# Designing a minibinder against a Prevotella DUF600 family protein

The surface this binder covers has three parts: an exposed β-strand edge, a polar loop, and a helix that carries both acidic and hydrophobic side chains. It belongs to a DUF600 family protein from Prevotella, and the sequence shown may be one domain of that protein.

Target sequence: MTIDEIYEVIANGVVACLSTEVWDKAVLYVQGDNTYVETTGIYECKGKTFNLNTHNIDTEVSFALMELHEITTAENSNQWNRATFTIFHDGNFNMEFQWDQELADEINSLS

Starting binder, 78 residues: QNNPPQRNRIYYDKDNNLVFSLGDDEFKLRLIPGVPDSKKIAKKVLRRFTKRMRGLSPEEREKELQEEQEEYEKLAQQ

The predicted pose of the binder on its target:
Amino acid sequence: MTIDEIYEVIANGVVACLSTEVWDKAVLYVQGDNTYVETTGIYECKGKTFNLNTHNIDTEVSFALMELHEITTAENSNQWNRATFTIFHDGNFNMEFQWDQELADEINSLS
Amino acid sequence: QNNPPQRNRIYYDKDNNLVFSLGDDEFKLRLIPGVPDSKKIAKKVLRRFTKRMRGLSPEEREKELQEEQEEYEKLAQQ
Repeated sequence: MTIDEIYEVIANGVVACLSTEVWDKAVLYVQGDNTYVETTGIYECKGKTFNLNTHNIDTEVSFALMELHEITTAENSNQWNRATFTIFHDGNFNMEFQWDQELADEINSLS
Repeated sequence: QNNPPQRNRIYYDKDNNLVFSLGDDEFKLRLIPGVPDSKKIAKKVLRRFTKRMRGLSPEEREKELQEEQEEYEKLAQQ
């Protein structure tokens, strides 16, 4: 998949987790790498925060995130094990990547 | 009510399983090691399963998972 196709899959999957047509923004919190993806999320409506229905998120989102990790960490230049995907009702979105050292240490202790 | 955040996980474990969430439950699809495209076949099977099974009881999901496990093994050996 291209990166644009990956983001389209993620965006569509996050919007599908909304149970309302009235919302301002939705946020997907990602933890993982190319073999493990864990997601939780929230959405905001008129200053109030609600849980996103990520229990039933399309598995295509999780596979797209694994592929994104492979693409973005190739060449070892942009390590991440957390990501924050934000989408607004108007269709604009962004992705921010983070490194959580405690998570990395926990994973290394399991291998 | 604001409940705890709903979590979804999908991952490959150390015993060659694809582990995935559906609601509050986790399921395993056993993979055959050393088969080319094994993970690709598993993804295809899982996509069919999770889309079709969201409305089923846990017992019905386990029965359908067994059938999908058999389908994965059939496709992986072709």

The binder's first strand pairs with the target's edge from T35 to T39. Its N-terminal loop reaches target N51, T54 and H55, and its first helix lies against target T59, E60 and F63.

All structures here are predicted, and each verdict on binding is computed from their interfaces, not measured. Every round makes substitutions in the current lead, the best design so far, and is judged against it.

## Round 1: Q6→E and N8→K

Together, Q6→E and N8→K seem to hurt predicted binding badly, and the starting design remains the lead. Binder Q6, in the N-terminal loop, hydrogen bonds to target T54 and rests against H55. Binder N8, in the first strand, pairs with target T39, hydrogen bonds to the H55 backbone and touches I57.

The variant has no reliable pose, so its contacts cannot be read. Charge may be unwelcome among these neutral partners, but we cannot tell which substitution is responsible.

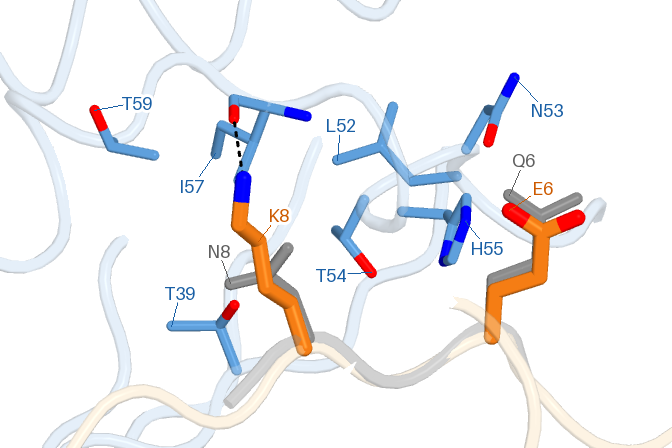
Q6→E and N8→K near target T39, T54, H55 and I57, with old side chains in gray, new ones in orange and target residues in blue. Only one of the repeated predictions is pictured each time, with dashes for its possible hydrogen bonds; the text counts only contacts that most of the models share.

## Round 2: P4→E and R47→I

Given P4→E and R47→I, the model expects improved binding, and both enter the lead. Loop position 4 keeps its backbone hydrogen bond to target N51. In the binder's first helix, position 47 gives up a salt bridge to target E60, but isoleucine still lies against E60 and also reaches F63. Nearby, binder T50 gains a hydrogen bond to target T59, while binder L46 loses touch with it.

Covering an aromatic ring may be worth more than an exposed salt bridge, although this pair does not isolate the isoleucine.

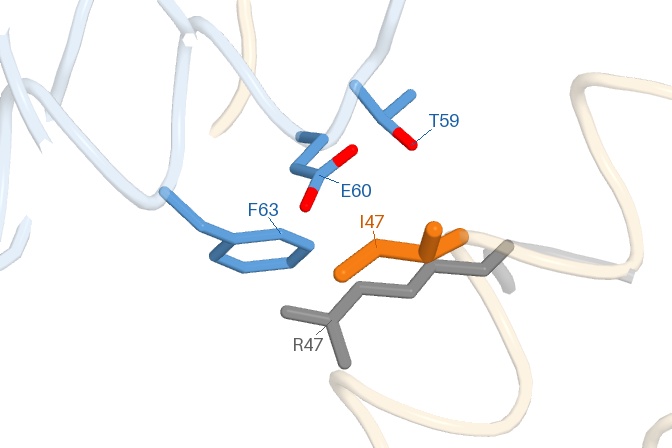
R47→I beside target T59, E60 and F63.

## Round 3: I10→V and F27→Y

With I10→V and F27→Y, predicted affinity goes up, and both are carried forward. Binder V10 keeps the strand pairing with target V37 and the packing against S62 and F63, and adds M66. Valine is β-branched like isoleucine, which suits a strand. Binder N8 now touches target T54, as binder Q6 loses one hydrogen bond to that residue.

Position 27, in the binder's third strand, makes no lasting target contact in either form. Either substitution could supply the gain.

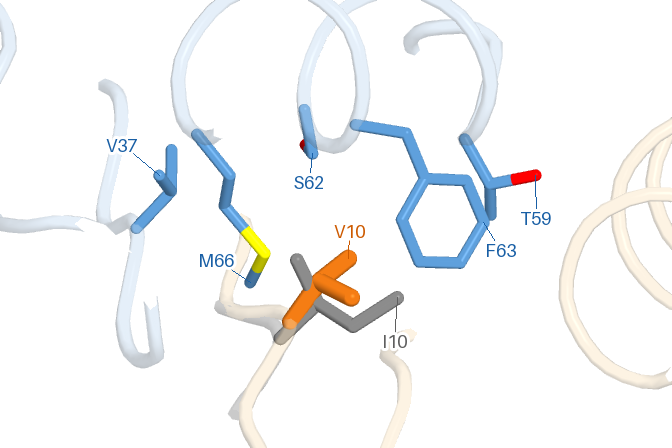
I10→V with target V37, S62, F63 and M66.

## Round 4: N8→L and V45→I

The binder with N8→L and V45→I is predicted to bind about as avidly as the current lead, so neither is kept. Leucine preserves the backbone pairing with target T39 but loses asparagine's contacts with T54, H55 and I57. Position 45, in the first helix, stays off the interface.

Elsewhere, binder F20 and L22 settle against target T59 and H55, while binder D24 loses a hydrogen bond to H55. Gains and losses may cancel, and the asparagine side chain appears replaceable here.

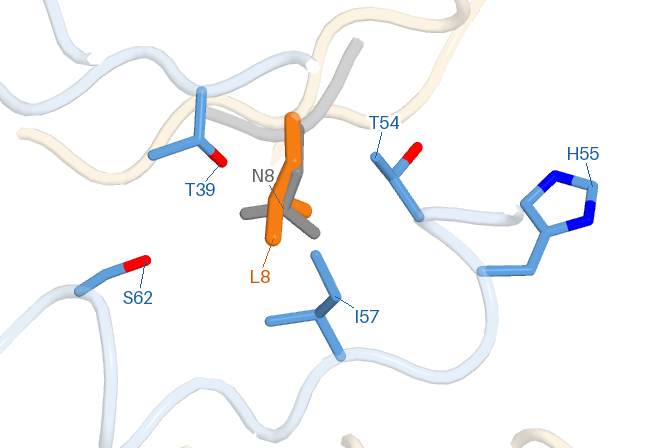
N8→L near target T39, T54, H55 and I57.

## Round 5: Y11→L and L22→N

What Y11→L and L22→N produce is far weaker predicted binding, and the lead stands. In the binder's first strand, L11 lies against target Y36 as the tyrosine did. In the second strand, L22 only grazes target H55, whereas N22 rests on it and hydrogen bonds to its backbone. The contacts from binder N8 to target T54 and binder D24 to target H55 disappear, but round 4 tolerates both losses.

The contacts therefore explain little. Losing an aromatic partner for Y36 could matter, as could weakening the binder's fold with a polar residue.

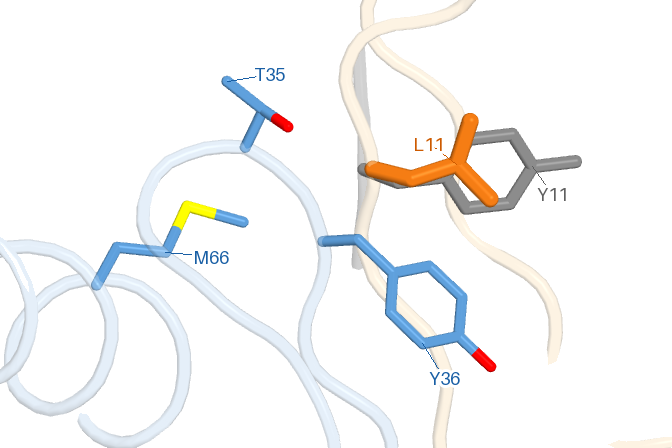
Y11→L with target T35, Y36 and M66.

## Round 6: K51→R

The K51→R substitution seems to help predicted binding, and it joins the lead. From the binder's first helix, lysine forms a salt bridge with target E60 alone, while arginine bridges both D58 and E60. Binder R54 gives up its own bridge to D58.

This single substitution earns the credit. Arginine's broad guanidinium group probably suits two neighboring carboxylates better than lysine's compact amine does.

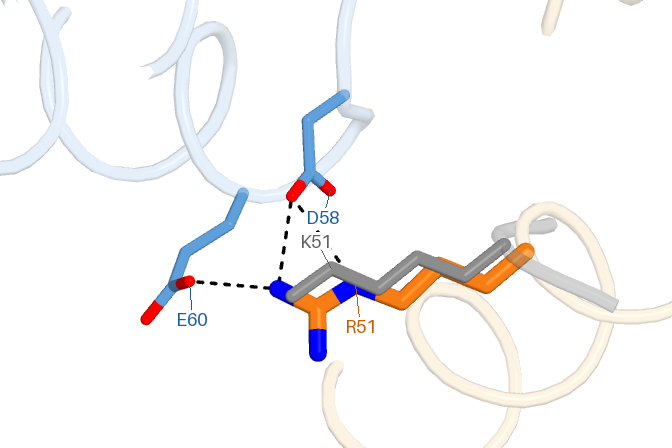
K51→R facing target D58 and E60.

## Round 7: R51→L and R54→K

Given R51→L and R54→K, we expect diminished binding, and both are dropped. Binder L51 cannot form salt bridges and merely brushes target D58. In the following loop, binder K54 keeps arginine's packing and hydrogen bond to target N56 and adds a salt bridge to D58.

That bridge apparently cannot replace the pair lost at position 51, though the two substitutions are not tested separately.

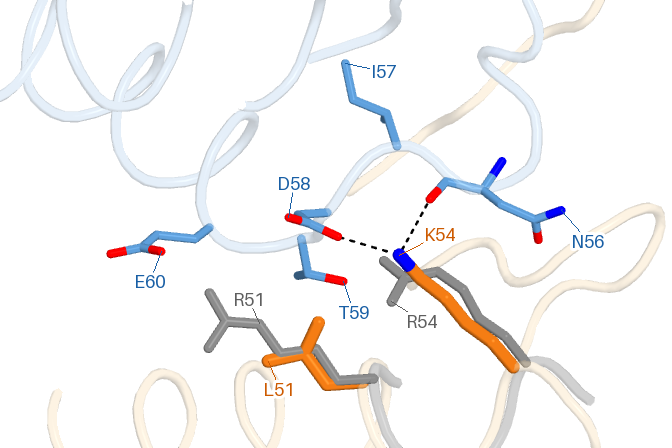
R51→L and R54→K near target N56, D58 and E60.

## Round 8: N8→D and I47→D

For N8→D with I47→D, predicted affinity falls steeply, and the lead is unchanged. Binder D8 still pairs with target T39 and touches I57, but loses T54 and the hydrogen bond to the H55 backbone. Binder D47 hydrogen bonds to target T59 and the E60 backbone, yet it leaves F63 and brings its negative charge close to that of E60.

Repulsion and lost hydrophobic cover are plausible causes. Burying a charge at position 8 may also contribute, since the neutral leucine of round 4 is tolerated there.

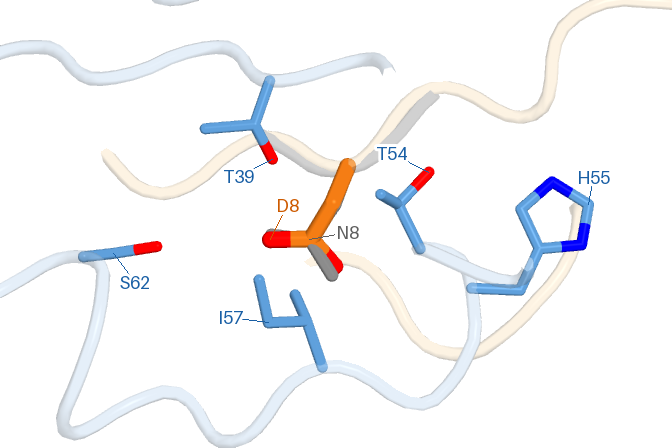
N8→D near target T39, T54, H55 and I57.

## Round 9: K43→G

With K43→G, the binder should bind less avidly than the current lead, according to the prediction, so lysine stays. Binder K43, in the first helix, lies against target F63, which glycine hardly reaches.

Lysine's long hydrocarbon stem can cover an aromatic ring while its charged tip remains in water. Glycine removes that cover and also tends to destabilize helices, and either effect could explain the loss.

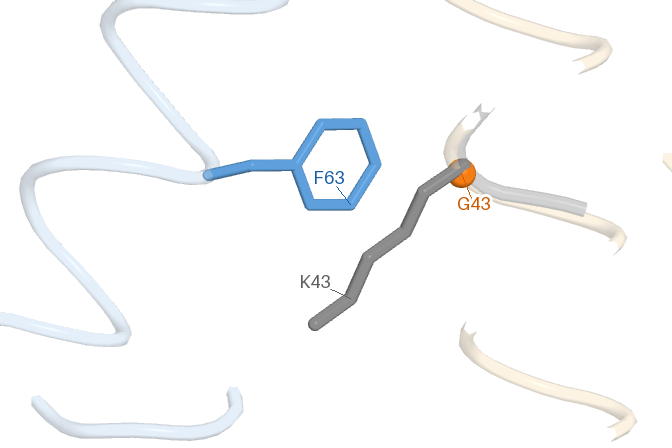
K43→G beside target F63.

## Round 10: N3→Q and R51→K

N3→Q and R51→K together produce weaker predicted binding, and neither is retained. Binder loop position 3 only skims target N51, before and after. Binder K51 makes just marginal contact with target D58 and E60, although binder R54 recovers its bridge to D58.

Position 51 is the likelier cause, because this reverses the substitution isolated in round 6.

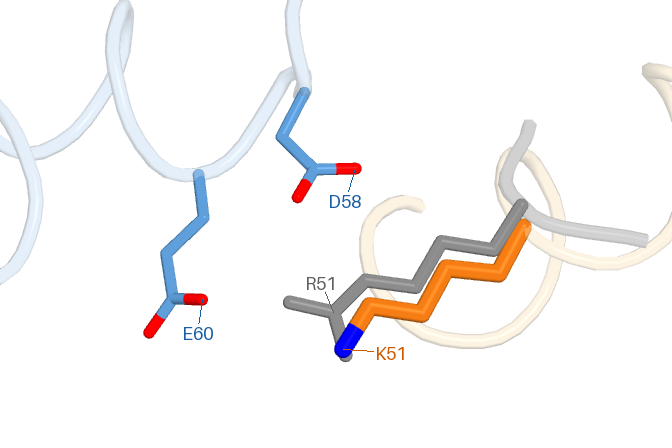
R51→K facing target D58 and E60.

## Round 11: R61→V

The R61→V substitution appears to help in the prediction, and it becomes part of the lead. Position 61 lies in the binder's second helix, and neither arginine nor valine holds a contact with the target.

The gain belongs to this substitution, but the contacts do not explain it. An indirect effect on the binder's fold or charge is possible.

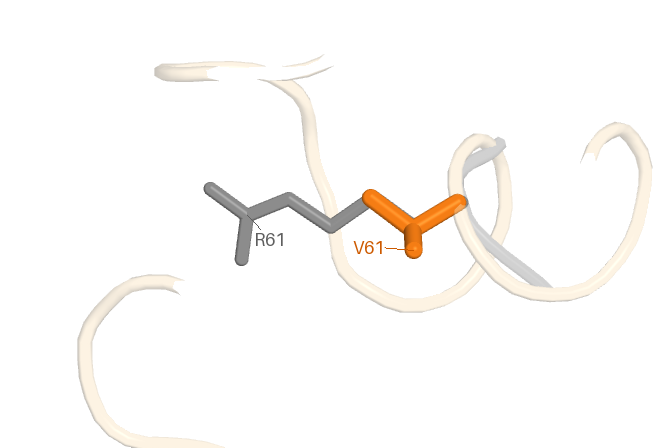
R61→V, with no target residue near enough to be drawn.

## Round 12: Q1→L and K43→L

Given Q1→L and K43→L, the model expects greatly diminished binding, so the lead stays. The binder's first residue remains clear of the target, and binder L43 lies against target F63 as lysine does. Further away, binder G23 loses its backbone hydrogen bonds to target H55 and N56, while binder N8, F20 and L22 pick up contacts.

These shifts do not clearly account for so large a drop. Touching F63 from position 43 is no guarantee of a good result, though Q1→L may share the blame.

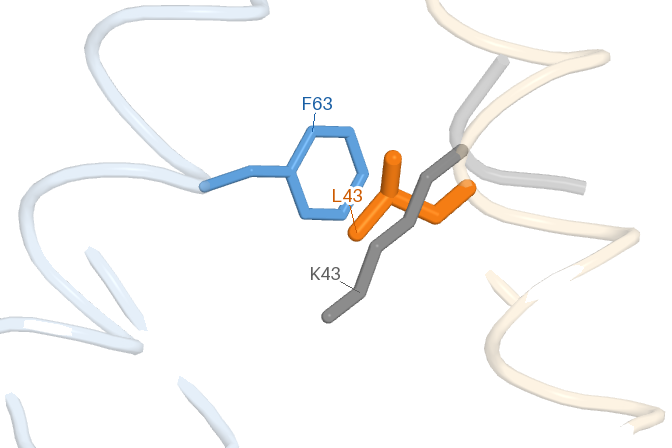
K43→L beside target F63.

## Round 13: V10→I and I47→R

With V10→I and I47→R, predicted affinity goes down, and these returns to the starting residues are discarded. Binder I10 keeps all of valine's contacts, including target M66, and adds T59. Binder R47 touches target E60 without forming a salt bridge and loses F63, while binder T50 loses its hydrogen bond to target T59.

At least one of V10 and I47 therefore matters. The lost contacts point toward I47, but do not prove it.

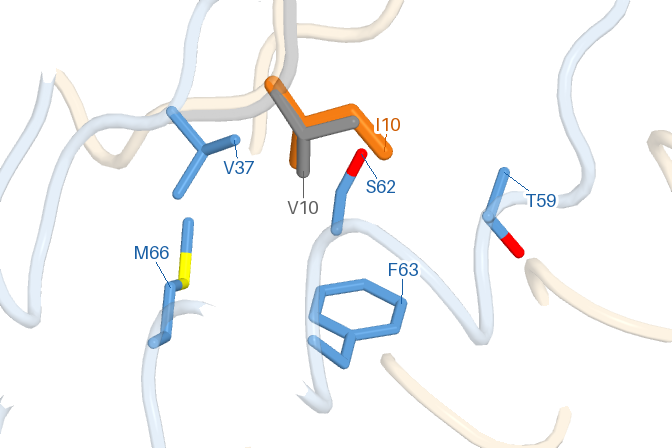
V10→I with target V37, T59, S62, F63 and M66.

## Round 14: N2→Q

The binder with N2→Q is expected to bind about as avidly as the current lead, which keeps its asparagine. The backbone hydrogen bond from binder position 2 to target N51 fades to a glancing contact. Near a chain end, which is often mobile, such a bond probably contributes little.

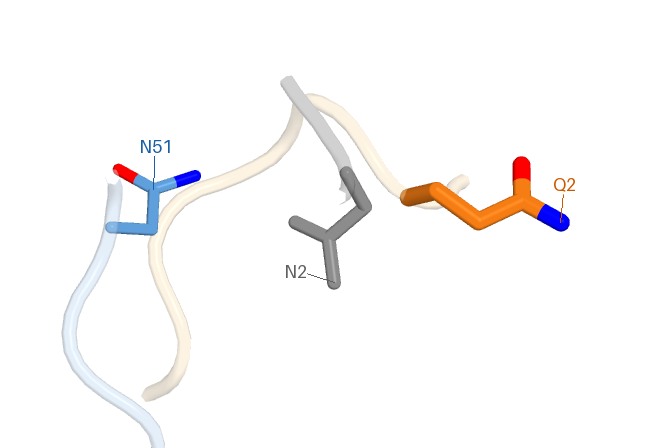
N2→Q near target N51.

## Round 15: N3→E and Y12→F

N3→E and Y12→F leave predicted binding essentially unaltered, and neither is adopted. Binder position 3 still only brushes target N51. In the first strand, binder F12 keeps the backbone pairing with target T35 and the packing against T35 and M66. The ring seems sufficient without tyrosine's hydroxyl.

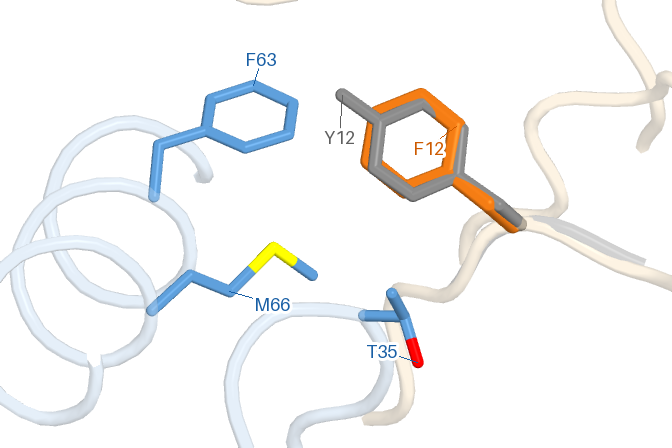
Y12→F with target T35, F63 and M66.

## Round 16: G23→D

The G23→D substitution seems to do little to predicted binding, so glycine stays. Binder G23, in a loop, uses its backbone to hydrogen bond with target H55 and N56, and aspartate scarcely reaches either. Those bonds appear dispensable, which makes their loss a poor explanation for round 12.

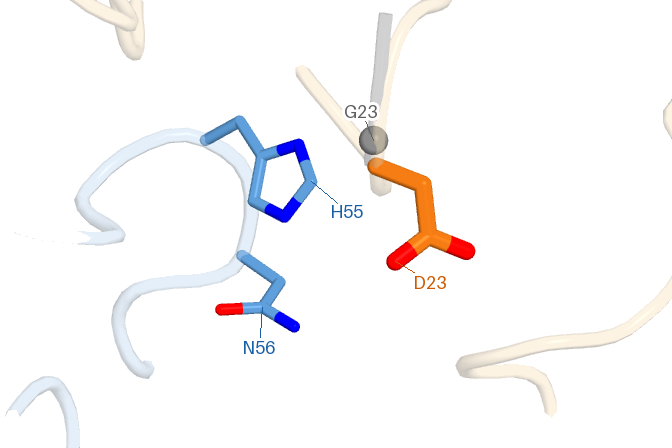
G23→D near target H55 and N56.

## What this target wants from a binder

The best design is the lead from round 11, carrying P4→E, I10→V, F27→Y, R47→I, K51→R and R61→V. It is predicted to bind far better than the starting design, with a confidently modelled interface.

Final binder: QNNEPQRNRVYYDKDNNLVFSLGDDEYKLRLIPGVPDSKKIAKKVLIRFTRRMRGLSPEEVEKELQEEQEEYEKLAQQ

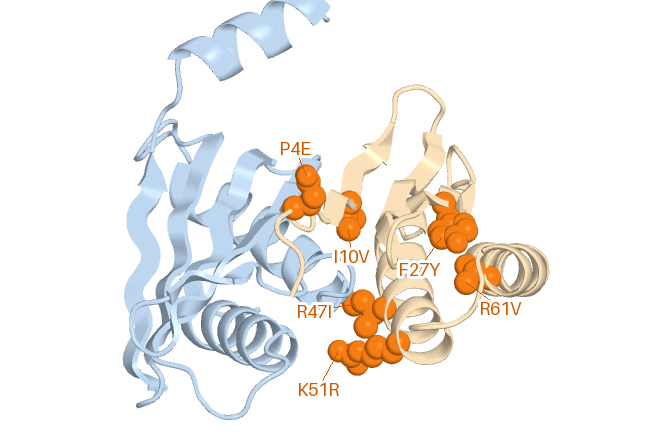
The final complex, with the target in pale blue, the binder in pale orange and the side chains that differ from the start as orange spheres.

The predictions favor a binder that extends the target's sheet, pairing binder positions 8, 10 and 12 with target T39, V37 and T35. They are consistent with a neutral side chain at 8, a β-branched hydrophobic one at 10, and aromatic rings at 11 and 12 against target Y36 and M66. Binder R7 bridges target E38, though it is never varied.

On the target's helix, the favored design surrounds F63 with binder V10, L18, L46, I47 and the stem of K43, and hydrogen bonds to T59 through binder T50. The clearest side-chain preference is for arginine at binder position 51, spanning target D58 and E60. The binder's N-terminal positions 2 and 3 and loop position 23 look more forgiving.

The predictions argue against glycine at binder position 43 and against giving up R51. From paired substitutions, and so less certainly, they also discourage charge at 8, an acid at 47 beside target E60, leucine at 43, and the combination of L11 with N22.